# Minibinder against a Saprospiraceae bacterium DUF3365 domain-containing protein

Target sequence: MVRILPLLMFFVSLMACTNADKSPEEAPNVAVDWYAEGEQVATAAQNHLMSQVKAALQKGGPDYAIPFCHGNAGPIMDSLSQAYHCTIQRVSDRNRNPDQHPQTAAEESLMMDYVNRQIVGDTVISQAGNAVFYRPIVIGLETCLKCHGQPGTDIATSTLDKLHELYPEDRATGYQMNDVRGLWKITFREDHQ

Starting binder: MEENEVIVEFRVGEYLVRYIYDFDDDGNLVSVRRIIYRAEDRKPVEVDNLPPSAEDPRFIYRR

Predicted complex (target, then binder):
């Protein structure tokens, strides 16, 4: 009598593992993988921006790409921020865009640790249900130096004139291959899904 | 001040490292926990309680 019923009841209890589908992994204090979320968003943003920059360089070289980025980089970041439900920014200790300074002393310290190669790879900092993901932006292609390299050597005079016109406070020249030029900064809110 | 926990997370090779900093209501650091996960499957491989310290591998408290 008890022979089959206990087994079937256990089987039904194990089949009630579908009740565990009520999102046990949603326990907010453990399950939010901000590192993985940030990796996905940063990779998508970097790939999209790189595609736009490469297309602009192919169309008219650095002299075309500089005005293109000046007018379009902000709208591109805003569109991506809306698509991924977060705030996507770039920050640098030697920013080209005046608005891209580190925002706090802690952020400035983190930026400098990346610049000095004391850390590598992505970092997440979270507090009170908010998270900020950082990824270093490394000068990884020789073509980056056409706009970020040594004036007069890597950067043509006509390109320097465009930079001075559109970015009179530019600080983003004089880089070499493998330098950290800045950070992707991705801010997630408490109720991000 | 109840939400006085700061979490710093970063990758070292095939591991994901999480530091958990707990502050009291006066802003003093009172404990540090470190959890190391295998990055591939997020399984914890090491859990340590550390003394409060100015030494911070991701440098929020490095000075």
């Amino acid at each position: 009598m008890v022979r089959i019923l206990p087994l079937l009841m256990f089987f039904v209890s194990l089949m009630a593992c579908t009740n565990a589908d009520k999102s046990p992994e949603e326990a907010p204090n453990v399950a939010v993988d901000w590192y993985a979320e940030g990796e996905q968003v940063a990779t998508a943003a970097q790939n999209h921006l790189m595609s736009q920059v490469k297309a602009a360089l192919q169309k008219g070289g650095p002299d075309y790409a500089i005005p293109f980025c000046h007018g379009n980089a902000g709208p591109i970041m805003d569109s991506l921020s809306q698509a991924y439900h977060c705030t996507i920014q770039r920050v640098s200790d030697r920013n080209r865009n005046p608005d891209q300074h580190p925002q706090t002393a802690a952020e400035e310290s983190l930026m400098m640790d990346y610049v000095n190669r004391q850390i590598v790879g992505d970092t997440v900092i979270s507090q009170a249900g908010n998270a900020v993901f950082y990824r270093p932006i490394v000068i990884g292609l020789e073509t980056c130096l056409k706009c970020h390299g040594q004036p007069g050597t890597d950067i043509a005079t006509s390109t320097l004139d465009k930079l001075h016109e559109l970015y009179p406070e530019d600080r983003a020249t004089g880089y070499q291959m493998n330098d950290v030029r800045g950070l992707w900064k991705i801010t997630f809110r408490e109720d991000h899904q | 001040m109840e939400e006085n926990e700061v979490i710093v997370e970063f990758r070292v090779g095939e591991y994901l490292v999480r530091y958990i900093y707990d502050f009291d209501d006066d802003g003093n650091l009172v404990s540090v926990r470190r959890i190391i996960y295998r990055a591939e499957d997020r399984k914890p491989v090491e859990v340590d309680n550390l003394p409060p310290s100015a030494e911070d591998p991701r440098f929020i408290y490095r000075r």

All structures and binding outcomes here were predicted by computation, and none came from an assay.

## Strand 1 and the C-terminal loop

The first candidate, E9I/F10Q/F59Y, was predicted to favor binding and became the reference. Binder Ile9 removed a negative charge near target Asp33 and rested against target Tyr35. Binder Tyr59 hydrogen-bonded to target Asp113 and reached Ser109 and Leu110, while Gln10 made little contact. The binder also repositioned, and no substitution could be credited alone.

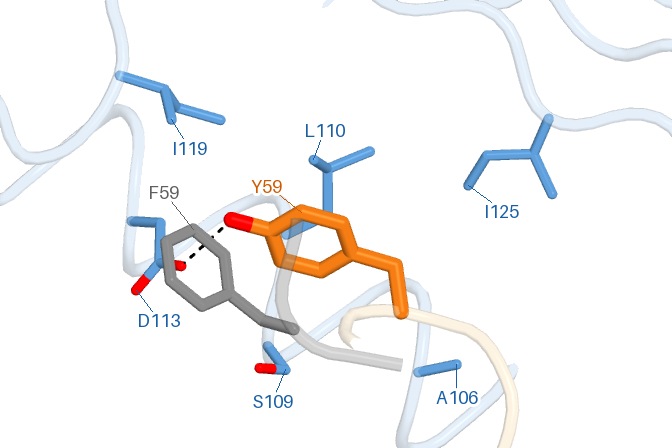
F59Y with target Ser109, Leu110 and Asp113, the old binder overlaid on the new pose (old side chain gray, new orange, target blue). Dashes in these pictures mark polar contacts in a single prediction; a bond that most other predictions lack is treated as absent in the text.

The affinity of I7L/Y59E was estimated to be lower than the reference's. Binder Leu7 kept the backbone hydrogen bond to target Ser126, but Glu59 lost all of tyrosine's contacts. A carboxylate probably suited the surroundings of target Asp113 poorly.

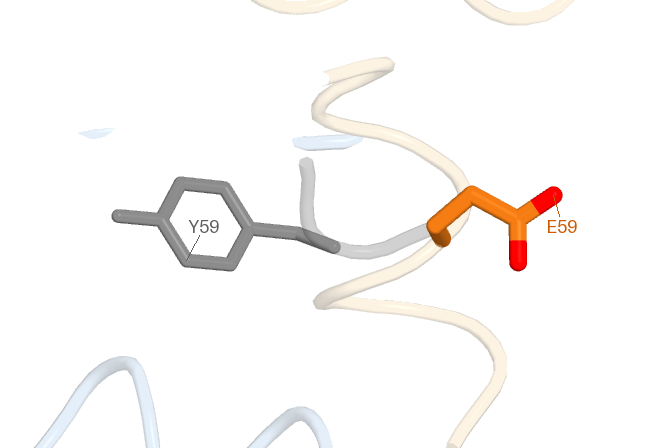
Y59E, with the old binder overlaid on the new pose and no target residue near enough to draw.

For I9N/L16T/R62Y, the predicted outcome was a large loss. Binder Asn9 and Thr16 both left target Tyr35, suggesting that its ring needed nonpolar neighbors. Binder Tyr62 traded a hydrogen bond to target Ser109 for contact with Ala105 and Ala106.

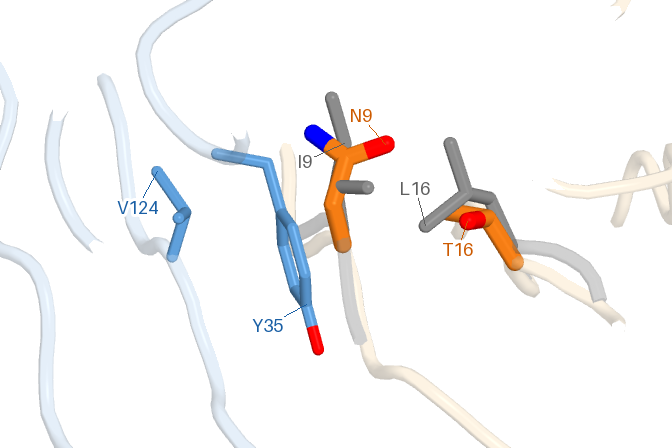
I9N/L16T with target Tyr35 and Val124, the old binder overlaid on the new pose.

## Strand 1 and the loop at position 42

I9L/R42Y tended to leave modelled binding alone and was not kept. Binder Leu9 touched target Ala31, Val32 and Tyr35, while Tyr42 exchanged a salt bridge with target Asp33 for contact with Val32 and Ala36. Added nonpolar contact may have offset the lost charge pair.

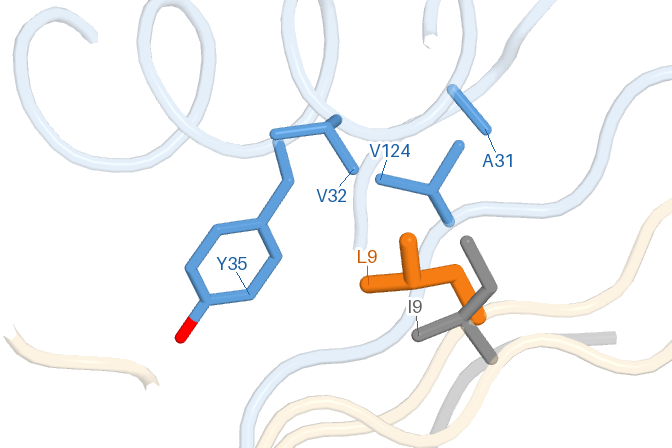
I9L with target Ala31, Val32, Tyr35 and Val124.

Applied to the reference, R11Q/Y59N disfavored predicted binding. Binder Gln11 retained arginine's contacts and added a hydrogen bond to target Tyr35. Binder Asn59 had no lasting contact, making the missing tyrosine the likelier cause.

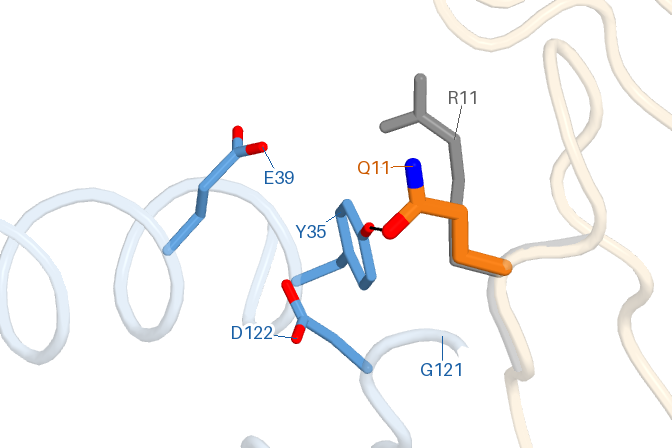
R11Q with target Tyr35, Glu39, Gly121 and Asp122.

I7R/R42K hurt computed binding. Binder Arg7 still paired with the backbone of target Ser126, and Lys42 preserved the salt bridge to target Asp33, so the contacts did not explain the decline.

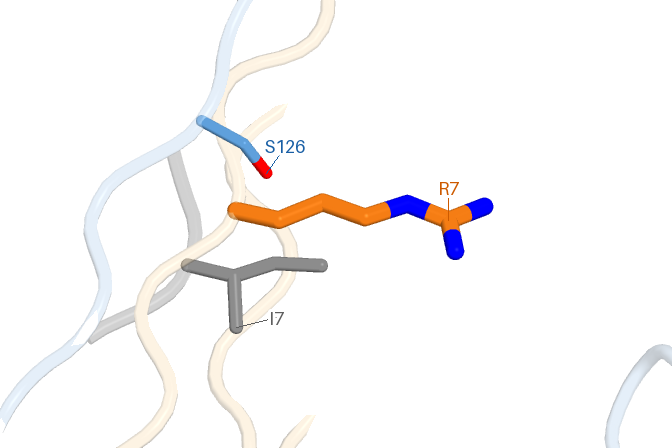
I7R with target Ser126.

The predicted effect of R11K/R42Y/Y59K was unfavorable. Binder Lys11 kept its backbone bond to target Asp122 but left Tyr35 and Gly121, and binder Tyr42 again gave up the salt bridge. Despite its complementary charge, binder Lys59 formed no stable pair with target Asp113.

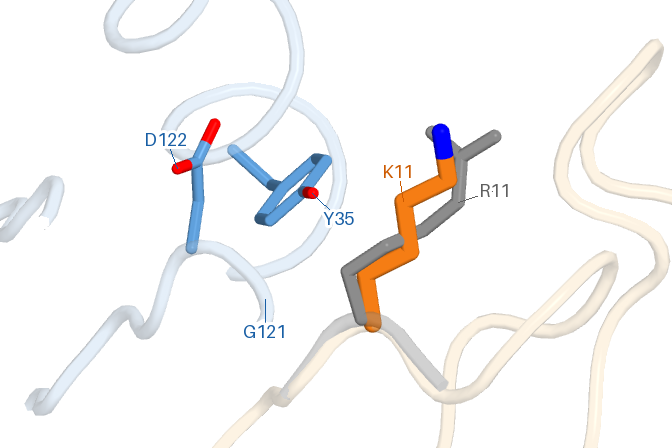
R11K with target Tyr35, Gly121 and Asp122, the old binder overlaid on the new pose.

## Contacts with target residues 24 to 36

The affinity of R18E/I60V was estimated to be higher, and this candidate became the reference. Binder Glu18 hydrogen-bonded to target Asn29, where arginine had made no lasting contact. Binder Val60, like isoleucine, only grazed target Ala106. Binder Ile7 and Ile9 gained contact with target Ala31, and Ile9 with Val32, suggesting a snugger fit along that helix.

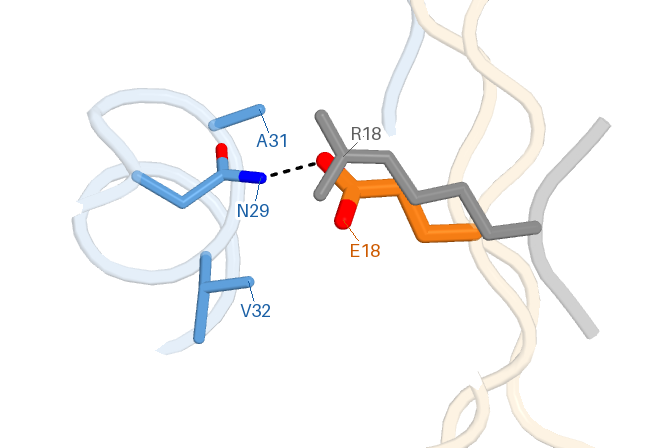
R18E with target Asn29, Ala31 and Val32.

Against this reference, I9V/V45L was a predicted wash and was set aside. The shorter binder Val9 lost target Val32 but held Ala31 and Tyr35, which apparently sufficed. Binder position 45 had contributed little beforehand.

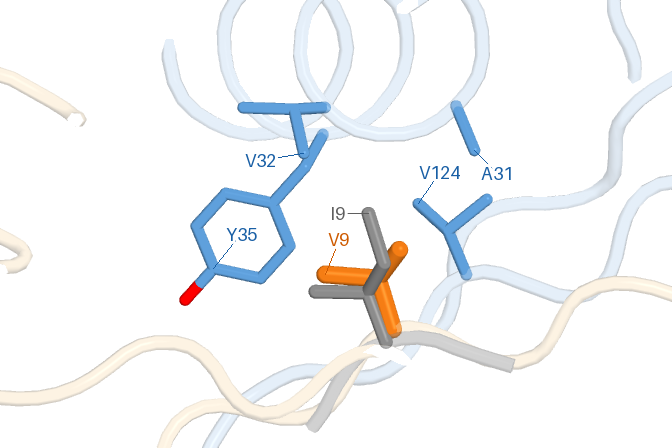
I9V with target Ala31, Val32, Tyr35 and Val124.

Q10F/P44I/V60A tended to worsen modelled binding sharply. In the reference, binder Gln10 lay against target Ile119 and hydrogen-bonded to Thr123, and phenylalanine did neither. Binder Ile44 lost proline's contact with target Pro24, and Ala60 made none. Binder Arg11 also lost its salt bridge to target Glu39 and its backbone bond to Asp122, suggesting that the strand pairing had frayed.

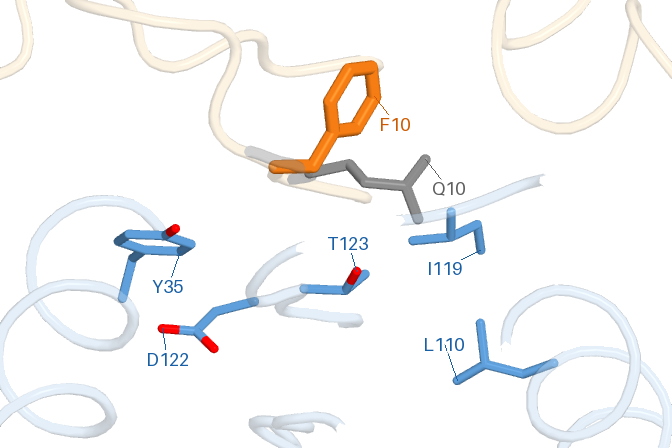
Q10F with target Ile119, Asp122 and Thr123.

L16N/R42Q/E46D disfavored predicted binding. Binder Asn16 only brushed target Tyr35, which leucine had lain against. Binder Arg42, by now resting on target Val32 and Ala36, kept only Val32 as glutamine, while position 46 stayed peripheral. Reduced nonpolar contact with this helix was a plausible cause.

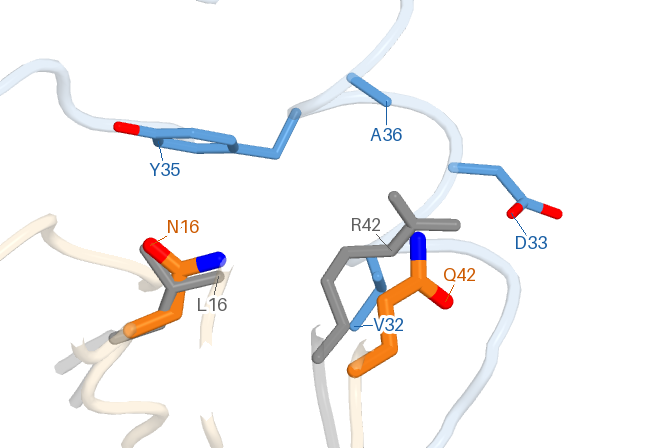
L16N/R42Q with target Val32, Asp33, Tyr35 and Ala36.

## The strand pairing and its flanks

I9E/Y59L hurt computed binding. Binder Glu9 stayed paired with target Val124 but lost Ala31, Val32 and Tyr35, as might be expected of a charge on a nonpolar patch. Binder Leu59 kept none of tyrosine's contacts, so hydrophobicity alone seemed insufficient there.

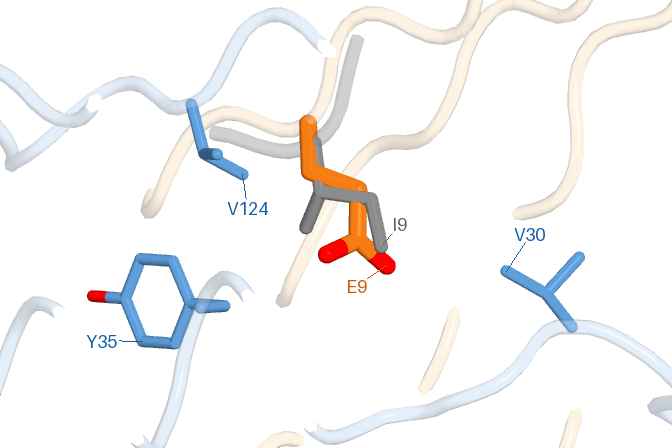
I9E with target Val30, Tyr35 and Val124, the old binder overlaid on the new pose.

The predicted effect of Q10V/R11T/V60Y was strongly unfavorable. Binder Val10 could not reproduce glutamine's hydrogen bond to target Thr123. Binder Thr11 bonded to target Tyr35 but lost Glu39, Gly121 and Asp122, and binder Tyr60 added almost nothing. The binder moved, and its Tyr59 came away from target Ser109 and Leu110.

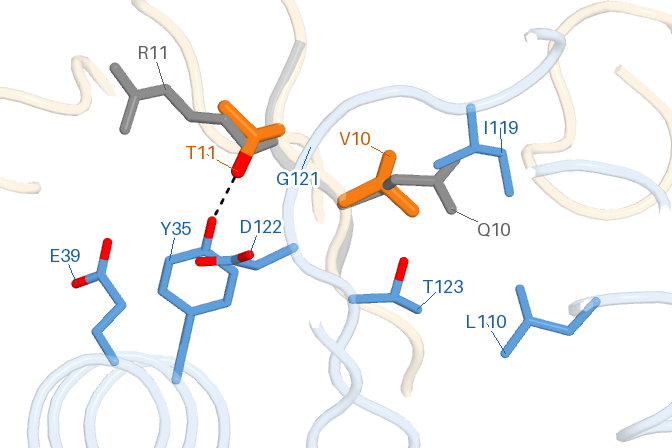
Q10V/R11T with target Tyr35, Glu39, Ile119, Asp122 and Thr123.

The affinity of Q10M/E18R was estimated to be below the reference's. Binder Met10 still touched target Ile119 and Thr123 but lacked the hydrogen bond, and binder Arg18 lost the one to target Asn29. Either loss could have mattered.

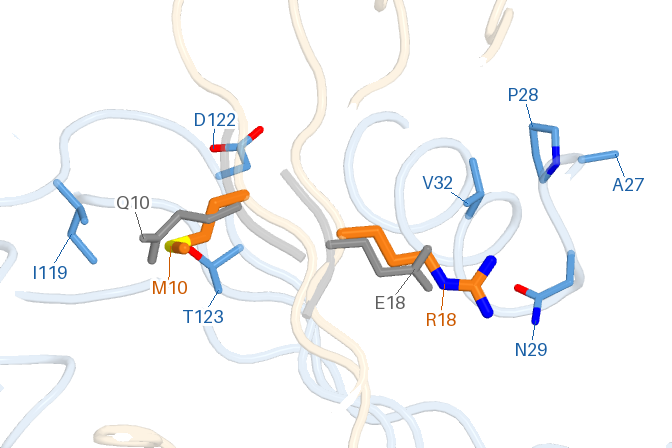
Q10M/E18R with target Asn29, Val32, Ile119 and Thr123.

For E5R/E18Q/R58K, the predicted outcome was a wash, and the reference stood. Binder Arg5 remained peripheral, and Lys58 maintained the salt bridge to target Asp113. The bonds from binder position 18 to target Asn29 and from binder Arg11 to target Glu39 both disappeared, suggesting that neither was essential.

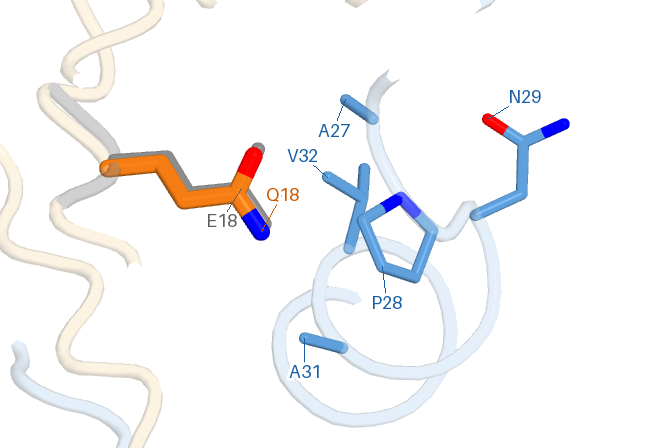
E18Q with target Pro28, Asn29, Ala31 and Val32.

Q10M/P44I tended to worsen modelled binding. Binder Met10 retained only a contact with target Thr123, without the hydrogen bond, and binder Ile44 left target Pro24. The binder's C-terminal loop also loosened, as Arg58 lost target Asp113 and Tyr59 lost target Ser109 and Leu110.

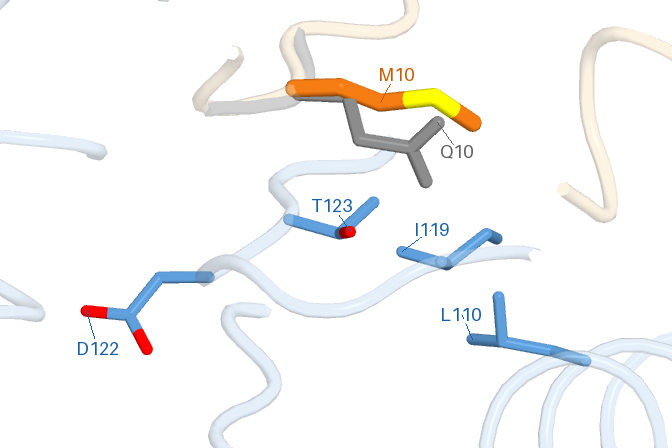
Q10M with target Leu110, Ile119, Asp122 and Thr123.

## The two target helices

L16F/R58Y disfavored predicted binding. Binder Phe16 reached target Val32 as well as Tyr35, but binder Tyr58 replaced the salt bridge to target Asp113 with a contact to Ser109. The binder settled differently, possibly because of the added bulk, and its Arg11 lost target Glu39 and Gly121.

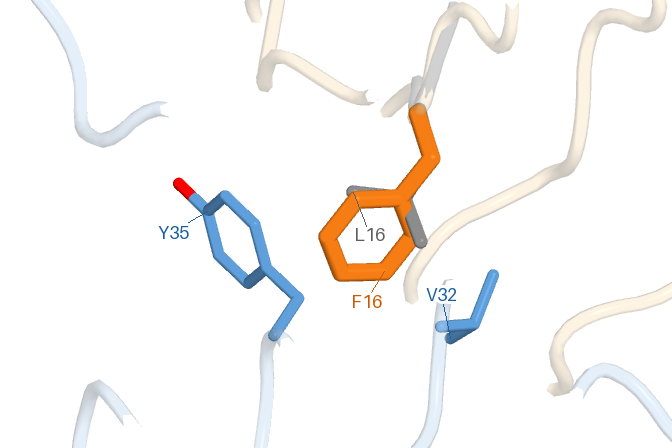
L16F with target Val32 and Tyr35, the old binder overlaid on the new pose.

E5Q/R42Y/E46D hurt computed binding. Binder Tyr42 added target Tyr35 to its contacts, while positions 5 and 46 remained marginal. Elsewhere, binder Arg62 took over the salt bridge to target Asp113 from binder Arg58, and binder Pro44 left target Pro24. The contacts at the substituted positions did not explain the decline.

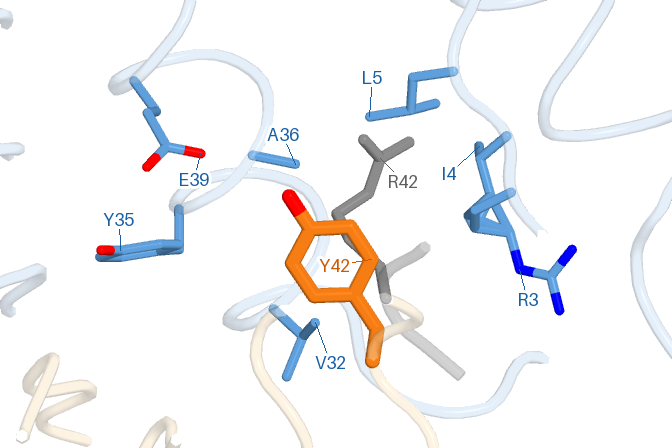
R42Y with target Val32, Tyr35, Ala36 and Glu39.

## The interface as a whole

The best design carried E9I/F10Q/R18E/F59Y/I60V. It was predicted to bind far better than the starting binder, with a confidently modelled interface.

Final binder: MEENEVIVIQRVGEYLVEYIYDFDDDGNLVSVRRIIYRAEDRKPVEVDNLPPSAEDPRYVYRR

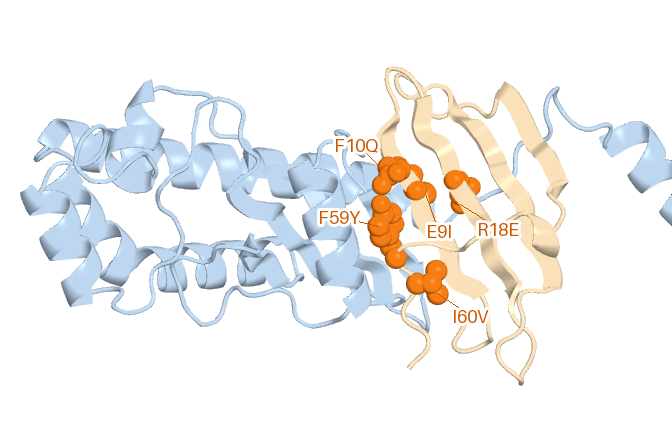
The final complex, with the target pale blue, the binder pale orange and the side chains that differ from the start as orange spheres.

The predictions favored a binder strand paired along the target's edge, with backbone hydrogen bonds from binder positions 7, 9 and 11 to target Ser126, Val124 and Asp122. Because substitutions always came in groups, the side-chain preferences were inferences.

Against target Ala31, Val32 and Tyr35, binder position 9 favored an aliphatic side chain: isoleucine, with leucine or valine tolerated. Binder Leu16 suited the same tyrosine. Binder position 10 favored glutamine, which could both touch target Ile119 and bond to Thr123, and position 11 favored arginine. On the other target helix, the preference was for binder Tyr59 against Ser109, Leu110 and Asp113, with arginine or lysine at binder position 58 pairing with that aspartate. At the margins, the best design held binder Glu18 (glutamine was tolerated), Arg42 and Pro44.

The predictions argued against polar or charged residues at binder positions 9 and 16, hydrophobic replacements for Gln10, and loss of the positive charge at 58. Every candidate that replaced binder Tyr59, whether with an acidic, basic, polar or aliphatic residue, lost its contacts there and was predicted to bind less well.